The target is the DNA protection during starvation protein from Roseobacteraceae: MKSNSVKEDTLAAVLGKVFRLYVQSHCYHWNVEGPNFRNMHAMFETQYQTLNGFIDAIAERLRVLGIKAPASLDELLALSNATQVSTAQTTDEMLTNHCADFQRFIDVLRNAIQVLDDVRDDGTVGILSDILKWCEKEHWMMSATMK

The starting binder is a 126-residue nanobody: EVQLVESGGGLVQPGGSLRLSCAASGRPLYSFRLAWYRQAPGKGRELVAGIAVLGTPNYADSVKGRFTISRDNAKNTLYLQMNSLRPEDTAVYYCVAYDIGVIRPGGYYGPDSEYWGQGTLVTVSS

Folding the sequences together gives this model.
């Protein structure tokens, strides 16, 4: 397998997953209710603002590598490959779903980093490692909130 | 999940052209890495052409300049335009889709993320 093709597919897959979390954070930001509203509302806002930056970093990395970035909503949706768009109805469901989705993304990032390290793409590994560190901290913060 | 059906194979004289089609159903193709493989009688499968998920093509040296891989996302169809055909191009041609959402250690997408068509026979003979 050509190394540029591996970089393309790996970054595209990560981009889709970040985009899904970005949209989900927006939706939870709009719809959360209850006693912890102000904290949860602010948390989801900070999350989608941060994820927006990561989306841009990944897309621009594709361009640095000479690869086209996604050009349509249909492409972004397909790359997100959302087997499930969260339909959480309560704040507890939103937080539980979001926390689980972050853990799954952490696992994806660890595998993606290994794939890119194997083809010696240190620049991309650096970008993904920054995303990974932030996701791990957010996962901990959400987990602590659920207790 | 995704089902792939190839068509367009047949008998053609050396120097001729054929266009293979691979129609997909179940899921949109623009979330997959796509490829054409071929298998000549008594030989293993070999990669002919691939198109990475965002559109970057690659070709085996033996077909470079003669074959063109493309996809039409609106029709959910992958194509292989084969020009200047030679007798050594005779093979069963397979359409393959790899779900890039399944990222595993070592970069292998695994057999649970590969979808293969049934193949279409191309015979190049005078």
């Amino acid at each position: 397998m050509k190394s540029n093709s591996v970089k393309e597919d790996t970054l595209a897959a990560v981009l889709g997953k970040v985009f899904r979390l970005y949209v989900q954070s927006h939706c939870y930001h709009w719809n959360v209710e209850g006693p912890n509203f102000r904290n949860m509302h602010a948390m989801f806002e900070t999350q989608y603002q941060t994820l927006n930056g990561f989306i841009d970093a990944i897309a621009e990395r594709l361009r640095v590598l000479g690869i086209k970035a996604p050009a349509s909503l249909d492409e972004l949706l397909a790359l997100s490959n959302a087997t499930q768009v969260s339909t959480a109805q309560t704040t507890d469901e939103m937080l539980t779903n979001h926390c689980a989705d972050f853990q799954r993304f952490i696992d994806v990032l660890r595998n993606a980093i290994q794939v890119l390290d194997d083809v010696r793409d240190d620049g991309t590994v650096g970008i993904l490692s920054d995303i990974l560190k932030w996701c791990e901290k957010e996962h901990w913060m959400m987990s602590a909130t659920m207790k | 999940e995704v089902q792939l059906v190839e068509s367009g194979g047949g008998l053609v004289q050396p120097g001729g052209s054929l266009r293979l089609s691979c129609a997909a159903s179940g899921r949109p193709l623009y979330s997959f890495r796509l490829a054409w493989y071929r298998q000549a009688p008594g030989k293993g499968r070999e990669l002919v052409a691939g198109i990475a998920v965002l559109g970057t093509p690659n070709y085996a040296d033996s077909v470079k300049g003669r074959f063109t891989i493309s996809r039409d996302n609106a029709k959910n169809t992958l194509y292989l335009q084969m020009n200047s055909l030679r007798p050594e191009d005779t093979a069963v041609y397979y359409c393959v889709a790899y779900d890039i959402g399944v990222i595993r250690p070592g970069g292998y997408y695994g057999p649970d993320s590969e979808y293969w068509g049934q193949g279409t026979l191309v015979t190049v003979s005078s």

The site is mostly helical. The binder's CDR2 hydrogen-bonds to target E8 and D9 and sets L54 among target A12, L62, I67 and P70. CDR1 lies against target D74, E75 and A78, and its R33 forms a salt bridge with D9. CDR3 runs past target A13 to N111. Numbering is sequential along each chain and follows no antibody scheme.

All structures and binding effects here are computed, and none is measured. Every swap is in the binder, and each mutant is compared with its parent, the best design so far.

## Mutant 1

Within the binder, V53->Y, G55->H and G106->K together sharply decrease predicted affinity. No reliable complex emerges. In the parent, the backbones of V53 and G55 hydrogen-bond to target D9 and E8, so I suspect that rings crowd this close approach, though the swaps cannot be separated.

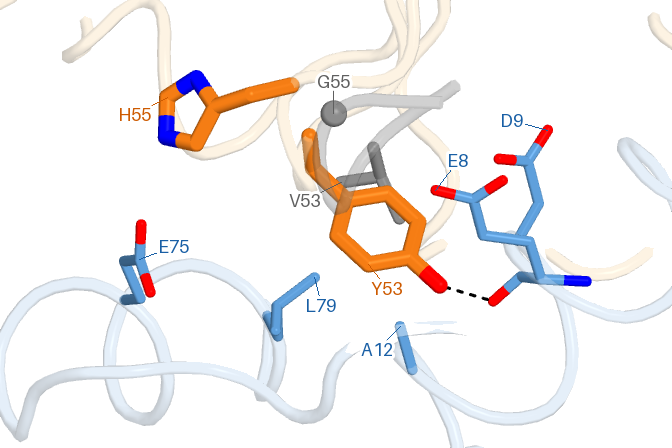
V53->Y and G55->H near target E8, D9 and A12, with old side chains gray, new ones orange and target residues blue. Each close-up shows one of several predicted models, with close polar atoms joined by dashes; the text follows the consensus of the predictions, so the two can differ.

## Mutant 2

Carrying S31->R, V53->Y and Y109->S, the binder is predicted to be badly impaired relative to the parent. Binder S31 had rested on target A78 and Y109 had grazed D9, but the mutant cannot be placed with confidence. Sharing V53->Y with the previous mutant makes that tyrosine a suspect, without proving the case.

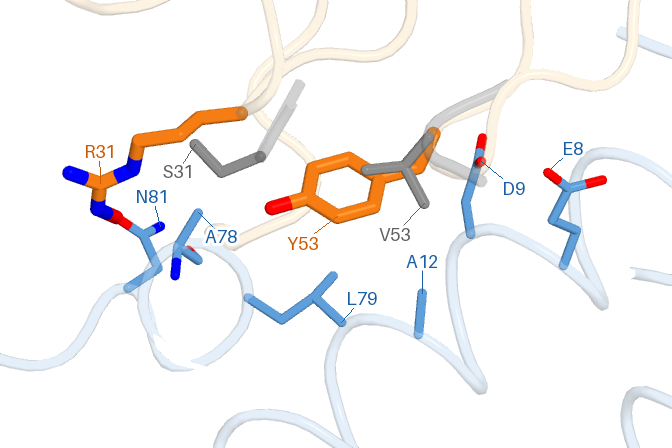
V53->Y and S31->R near target E8, D9, A78 and L79.

## Mutant 3

The way I see it, combining Y30->W, T56->R and G101->W is a large loss for predicted binding. In the parent, Y30 covers target D74, E75 and A78, T56 hydrogen-bonds to E8, and G101 just reaches K17. Adding bulk to all three loops may prevent seating, but there is no trustworthy pose to check.

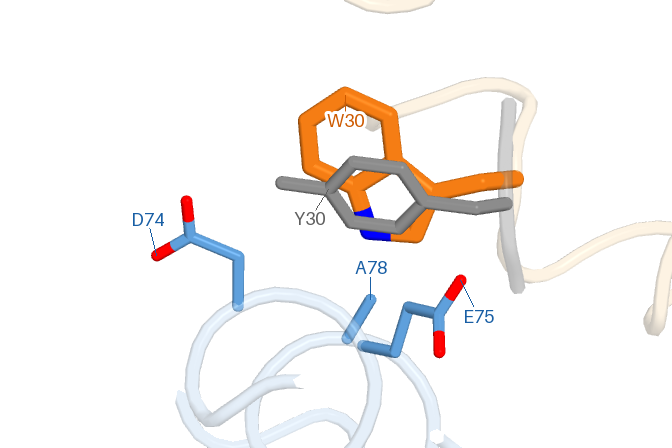
Y30->W beside target D74, E75 and A78.

## Mutant 4

For A52->Y, the computed binding outlook is negative. The binder's alanine sits against target E8, and the tyrosine touches S5 and D9 as well. Those added contacts do not explain the loss; my guess is that a ring fits awkwardly so close to the helix.

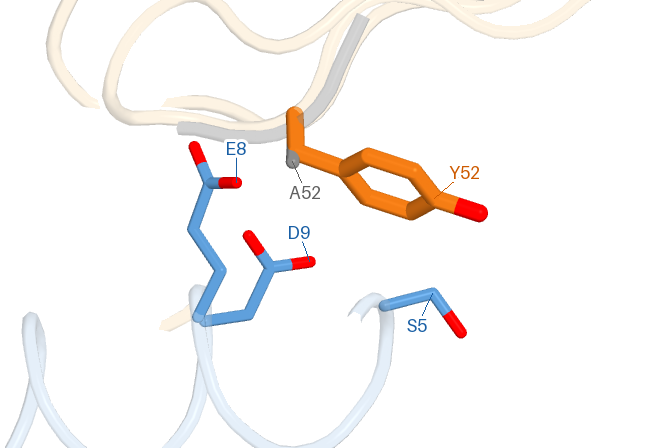
A52->Y beside target S5, E8 and D9.

## Mutant 5

R33->Y, P105->D and G106->T make predicted binding weaker. Binder Y33 still touches target M1 and D9 and adds S5, but a neutral ring cannot keep the salt bridge. Binder D105 and T106 only brush target N111, while I103 loses its packing on A13 and N111, and R27 its hydrogen bond to N81. Either the missing charge or the loosened CDR3 could be responsible.

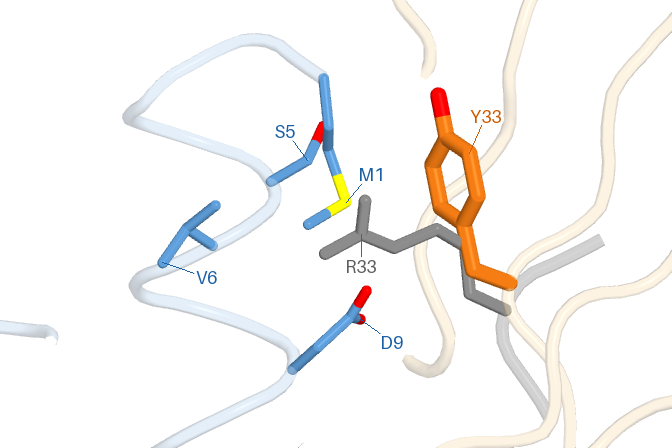
R33->Y near target M1, S5, V6 and D9.

## Mutant 6

According to the structural model, L54->F with N58->D increases binding. Binder F54 keeps the backbone hydrogen bond to target E8 and the packing on A12, L62 and P70, trading I67 for K68 and L79. The ring plausibly fills this largely nonpolar patch better.

Binder N58 had no steady partner, whereas D58 hydrogen-bonds to target S5 and lies against K2, a suitable neighbor for an acid. Either swap may supply the gain, which comes despite losing the bond from binder R27 to target N81. Both are carried forward.

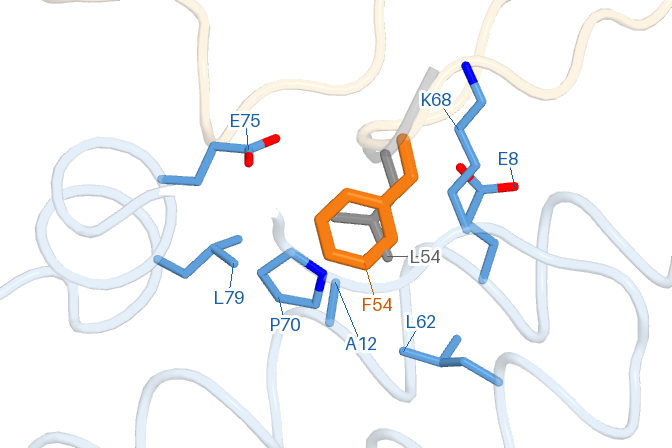
L54->F among target A12, L62, K68, P70 and L79.

## Mutant 7

Introducing D58->F, I103->Q and G106->Y lowers the binder's predicted affinity. F58 touches target S5 but loses the hydrogen bond and the K2 contact. Binder I103 had packed against target A13, N111 and A112, with a backbone bond to N111; glutamine merely skims target R104, D107 and V108. Binder Y106 finds no lasting partner, and P105 leaves N111. The damage appears spread over both ends of the interface.

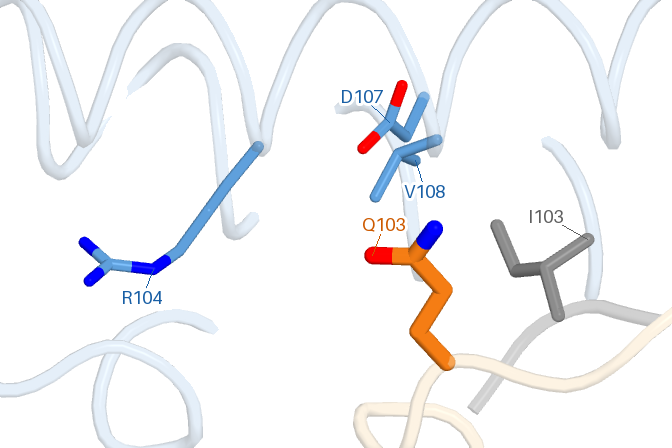
I103->Q near target R104, D107 and V108, with the old binder laid onto the new pose.

## Mutant 8

With T56->S, the binder is essentially unchanged in modelled binding. Both residues hydrogen-bond to target E8, which suggests that the hydroxyl does the work and threonine's methyl is dispensable. The parent keeps T56.

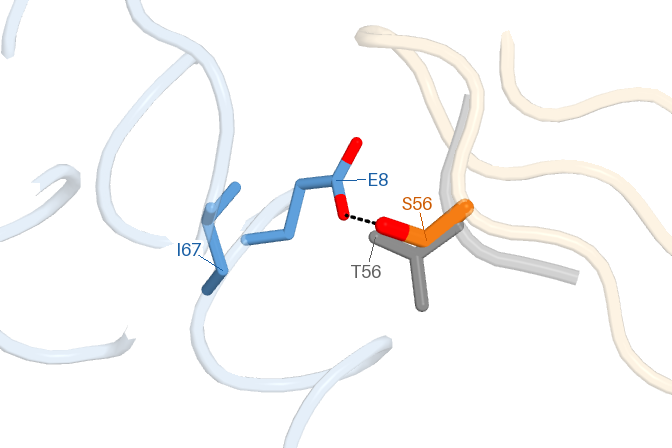
T56->S beside target E8 and I67.

## Mutant 9

I read G106->T as a non-event for predicted binding. The glycine grazes target V115 and D118, the threonine only V115, and binder P105 picks up target Q114 without evident benefit. The swap is not kept, but its neutrality here points toward the other two swaps in mutant 5.

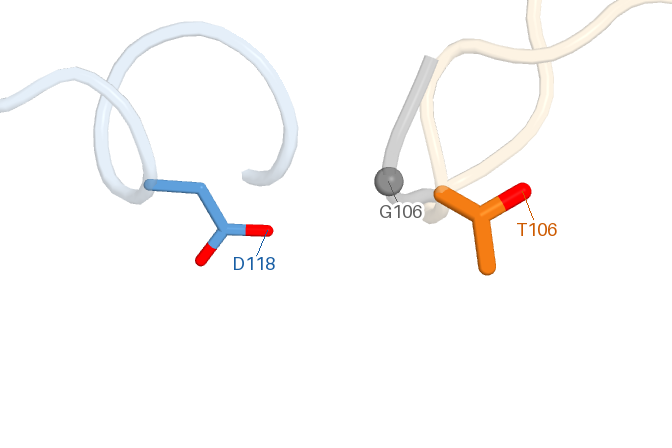
G106->T near target D118.

## Mutant 10

With F54->W, G55->R and G106->N, the predicted binding outlook is strongly negative. No dependable pose remains. In the parent, F54 occupies the nonpolar patch, and both it and G55 bond through their backbones to target E8. Tryptophan may be too large, or position 55 may have no room for a side chain, as mutant 1 also allows. The peripheral position 106 seems a less likely cause.

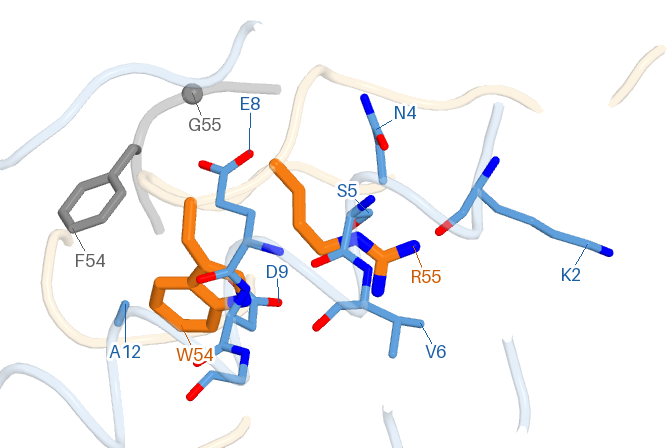
F54->W and G55->R near target S5, E8, D9 and A12, with the mutant laid onto the parent's pose.

## Mutant 11

Y30->I and T56->Y are expected to make binding weaker. Binder I30 keeps target A78 but exchanges D74 and E75 for L79. Binder Y56 lies against target K2, N4 and S5 and gives up the E8 hydrogen bond, presumably because its hydroxyl sits too far out. Binder P28 gains target A78, while F54 loses L62. Neither swap can be blamed alone.

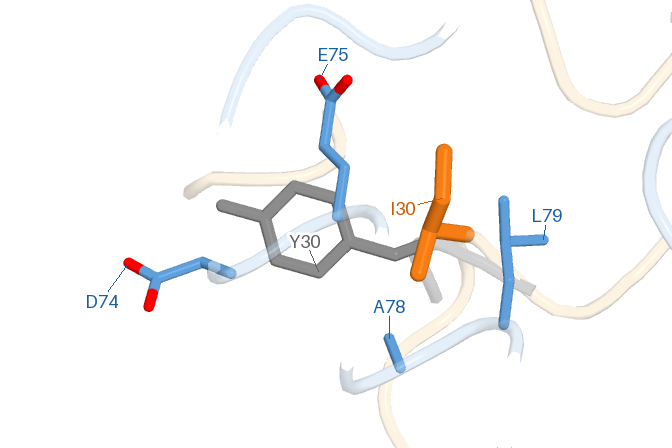
Y30->I beside target D74, E75, A78 and L79.

## Mutant 12

In the model, A52->T greatly decreases binding. The alanine had rested on target S5 and E8. Threonine gains a hydrogen bond to E8, but binder V53 loses its bond to D9, and G55 and S56's counterpart in this parent, T56, lose theirs to E8. New bonds from binder F54 to target K68 and from Y109 to D9 do not compensate. The threonine seems to pry CDR2 out of register.

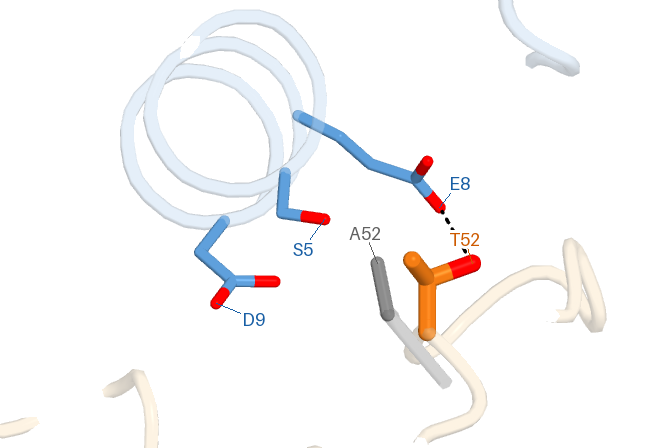
A52->T beside target S5, E8 and D9.

## Mutant 13

The A52->V swap cuts predicted affinity severely. Where alanine fitted against target S5 and E8, valine yields no credible complex. It has threonine's shape without the hydroxyl, so I infer a steric problem. All three larger residues fare worse than alanine, and branching next to the backbone may be especially costly, although tyrosine was tried in a different parent.

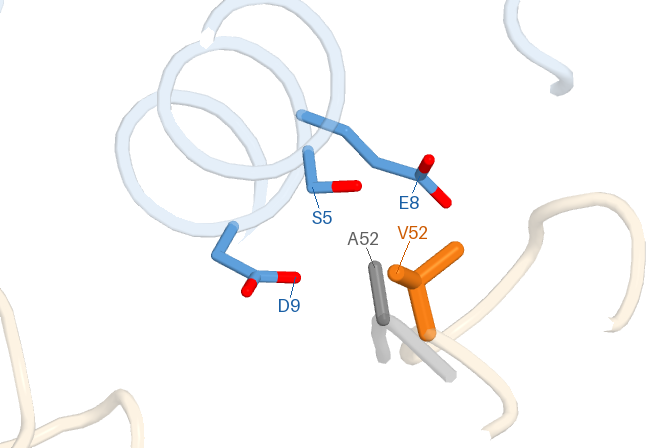
A52->V beside target S5, E8 and D9.

## Mutant 14

Bearing V53->T, T56->Y and G101->P, the binder is predicted to bind far less well than the parent. Its placement is too uncertain to read contacts. Y56 lacked the bond to target E8 in mutant 11, yet that mutant still docked. A polar residue at 53 or a proline constraining CDR3 may add to the harm.

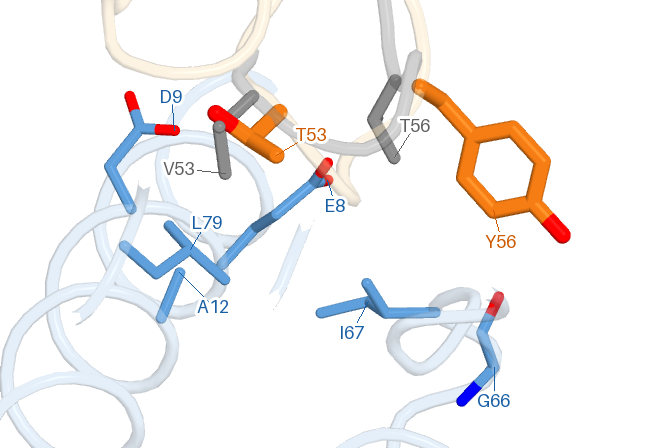
V53->T and T56->Y near target E8, D9, A12 and I67, with the mutant laid onto the parent's pose.

## Mutant 15

To my eye, G101->D is a gain for predicted binding. The glycine scarcely reached target K17, and aspartate now forms a salt bridge with it, the likeliest source of the improvement. CDR3 also resettles: P105 meets target V115, the G106 backbone bonds to D118, and Y109 bonds to D9, while I103 gives up its packing on A13, N111 and A112. D101 joins the parent.

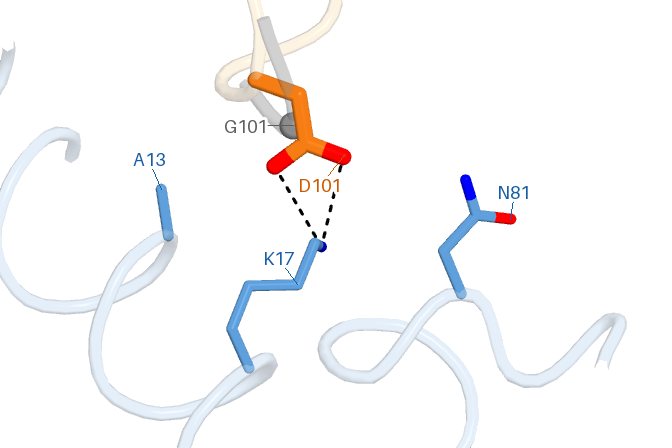
G101->D near target A13, K17 and N81.

## Mutant 16

For Y30->A, V53->A and T56->S, the computed binding outlook is positive. Binder A30 retains only target E75, and A53 loses its packing on A12 but keeps the backbone bond to D9. S56 holds target E8 through both side chain and backbone.

Elsewhere, binder P28 meets target A78, framework N73 bonds to E75, and binder R104 meets N111, although Y109 loses its bond to D9. Smaller side chains may let the loops settle more comfortably. Since T56->S alone was neutral earlier, the gain probably involves the alanines or the combination. All three are kept.

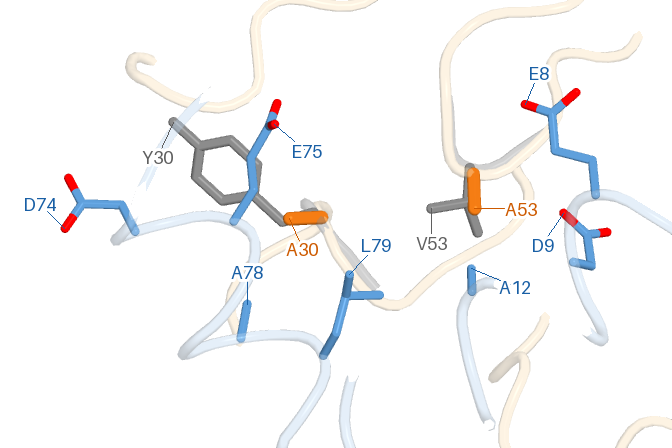
Y30->A and V53->A near target D9, A12, E75 and A78.

## What this target wants

Mutant 16 is the best design overall, predicted to bind far better than the start and with a confidently modelled interface. It carries Y30->A, V53->A, L54->F, T56->S, N58->D and G101->D.

Its sequence is: EVQLVESGGGLVQPGGSLRLSCAASGRPLASFRLAWYRQAPGKGRELVAGIAAFGSPDYADSVKGRFTISRDNAKNTLYLQMNSLRPEDTAVYYCVAYDIDVIRPGGYYGPDSEYWGQGTLVTVSS

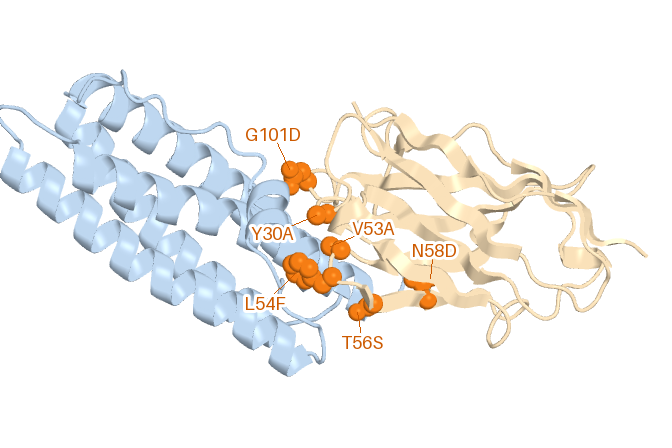
The final complex, with the target pale blue, the binder pale orange and side chains that differ from the start as orange spheres.

The predictions favor a compact CDR2 whose backbone, from 53 to 56, hydrogen-bonds to target E8 and D9. That means alanine at 52, alanine or valine at 53, glycine at 55 and a short hydroxyl side chain at 56. Between them, phenylalanine at 54 reaches the patch around target A12, L62, P70 and L79.

Around this core, the models favor matched charges: aspartate at binder 101 for target K17 and, on evidence from combined swaps only, aspartate at 58 near K2 and arginine at 33 near D9. Binder 103 to 105 should stay against the helix bearing target N111 to D118, with isoleucine at 103 and proline at 105 the safer choices. Position 30 can be small.

The main things to avoid are extra bulk or branching at 52 and, less certainly, large residues at 53, 55 and 56. In these predictions, new contacts do not repay the loss of CDR2's hydrogen bonds to E8 and D9.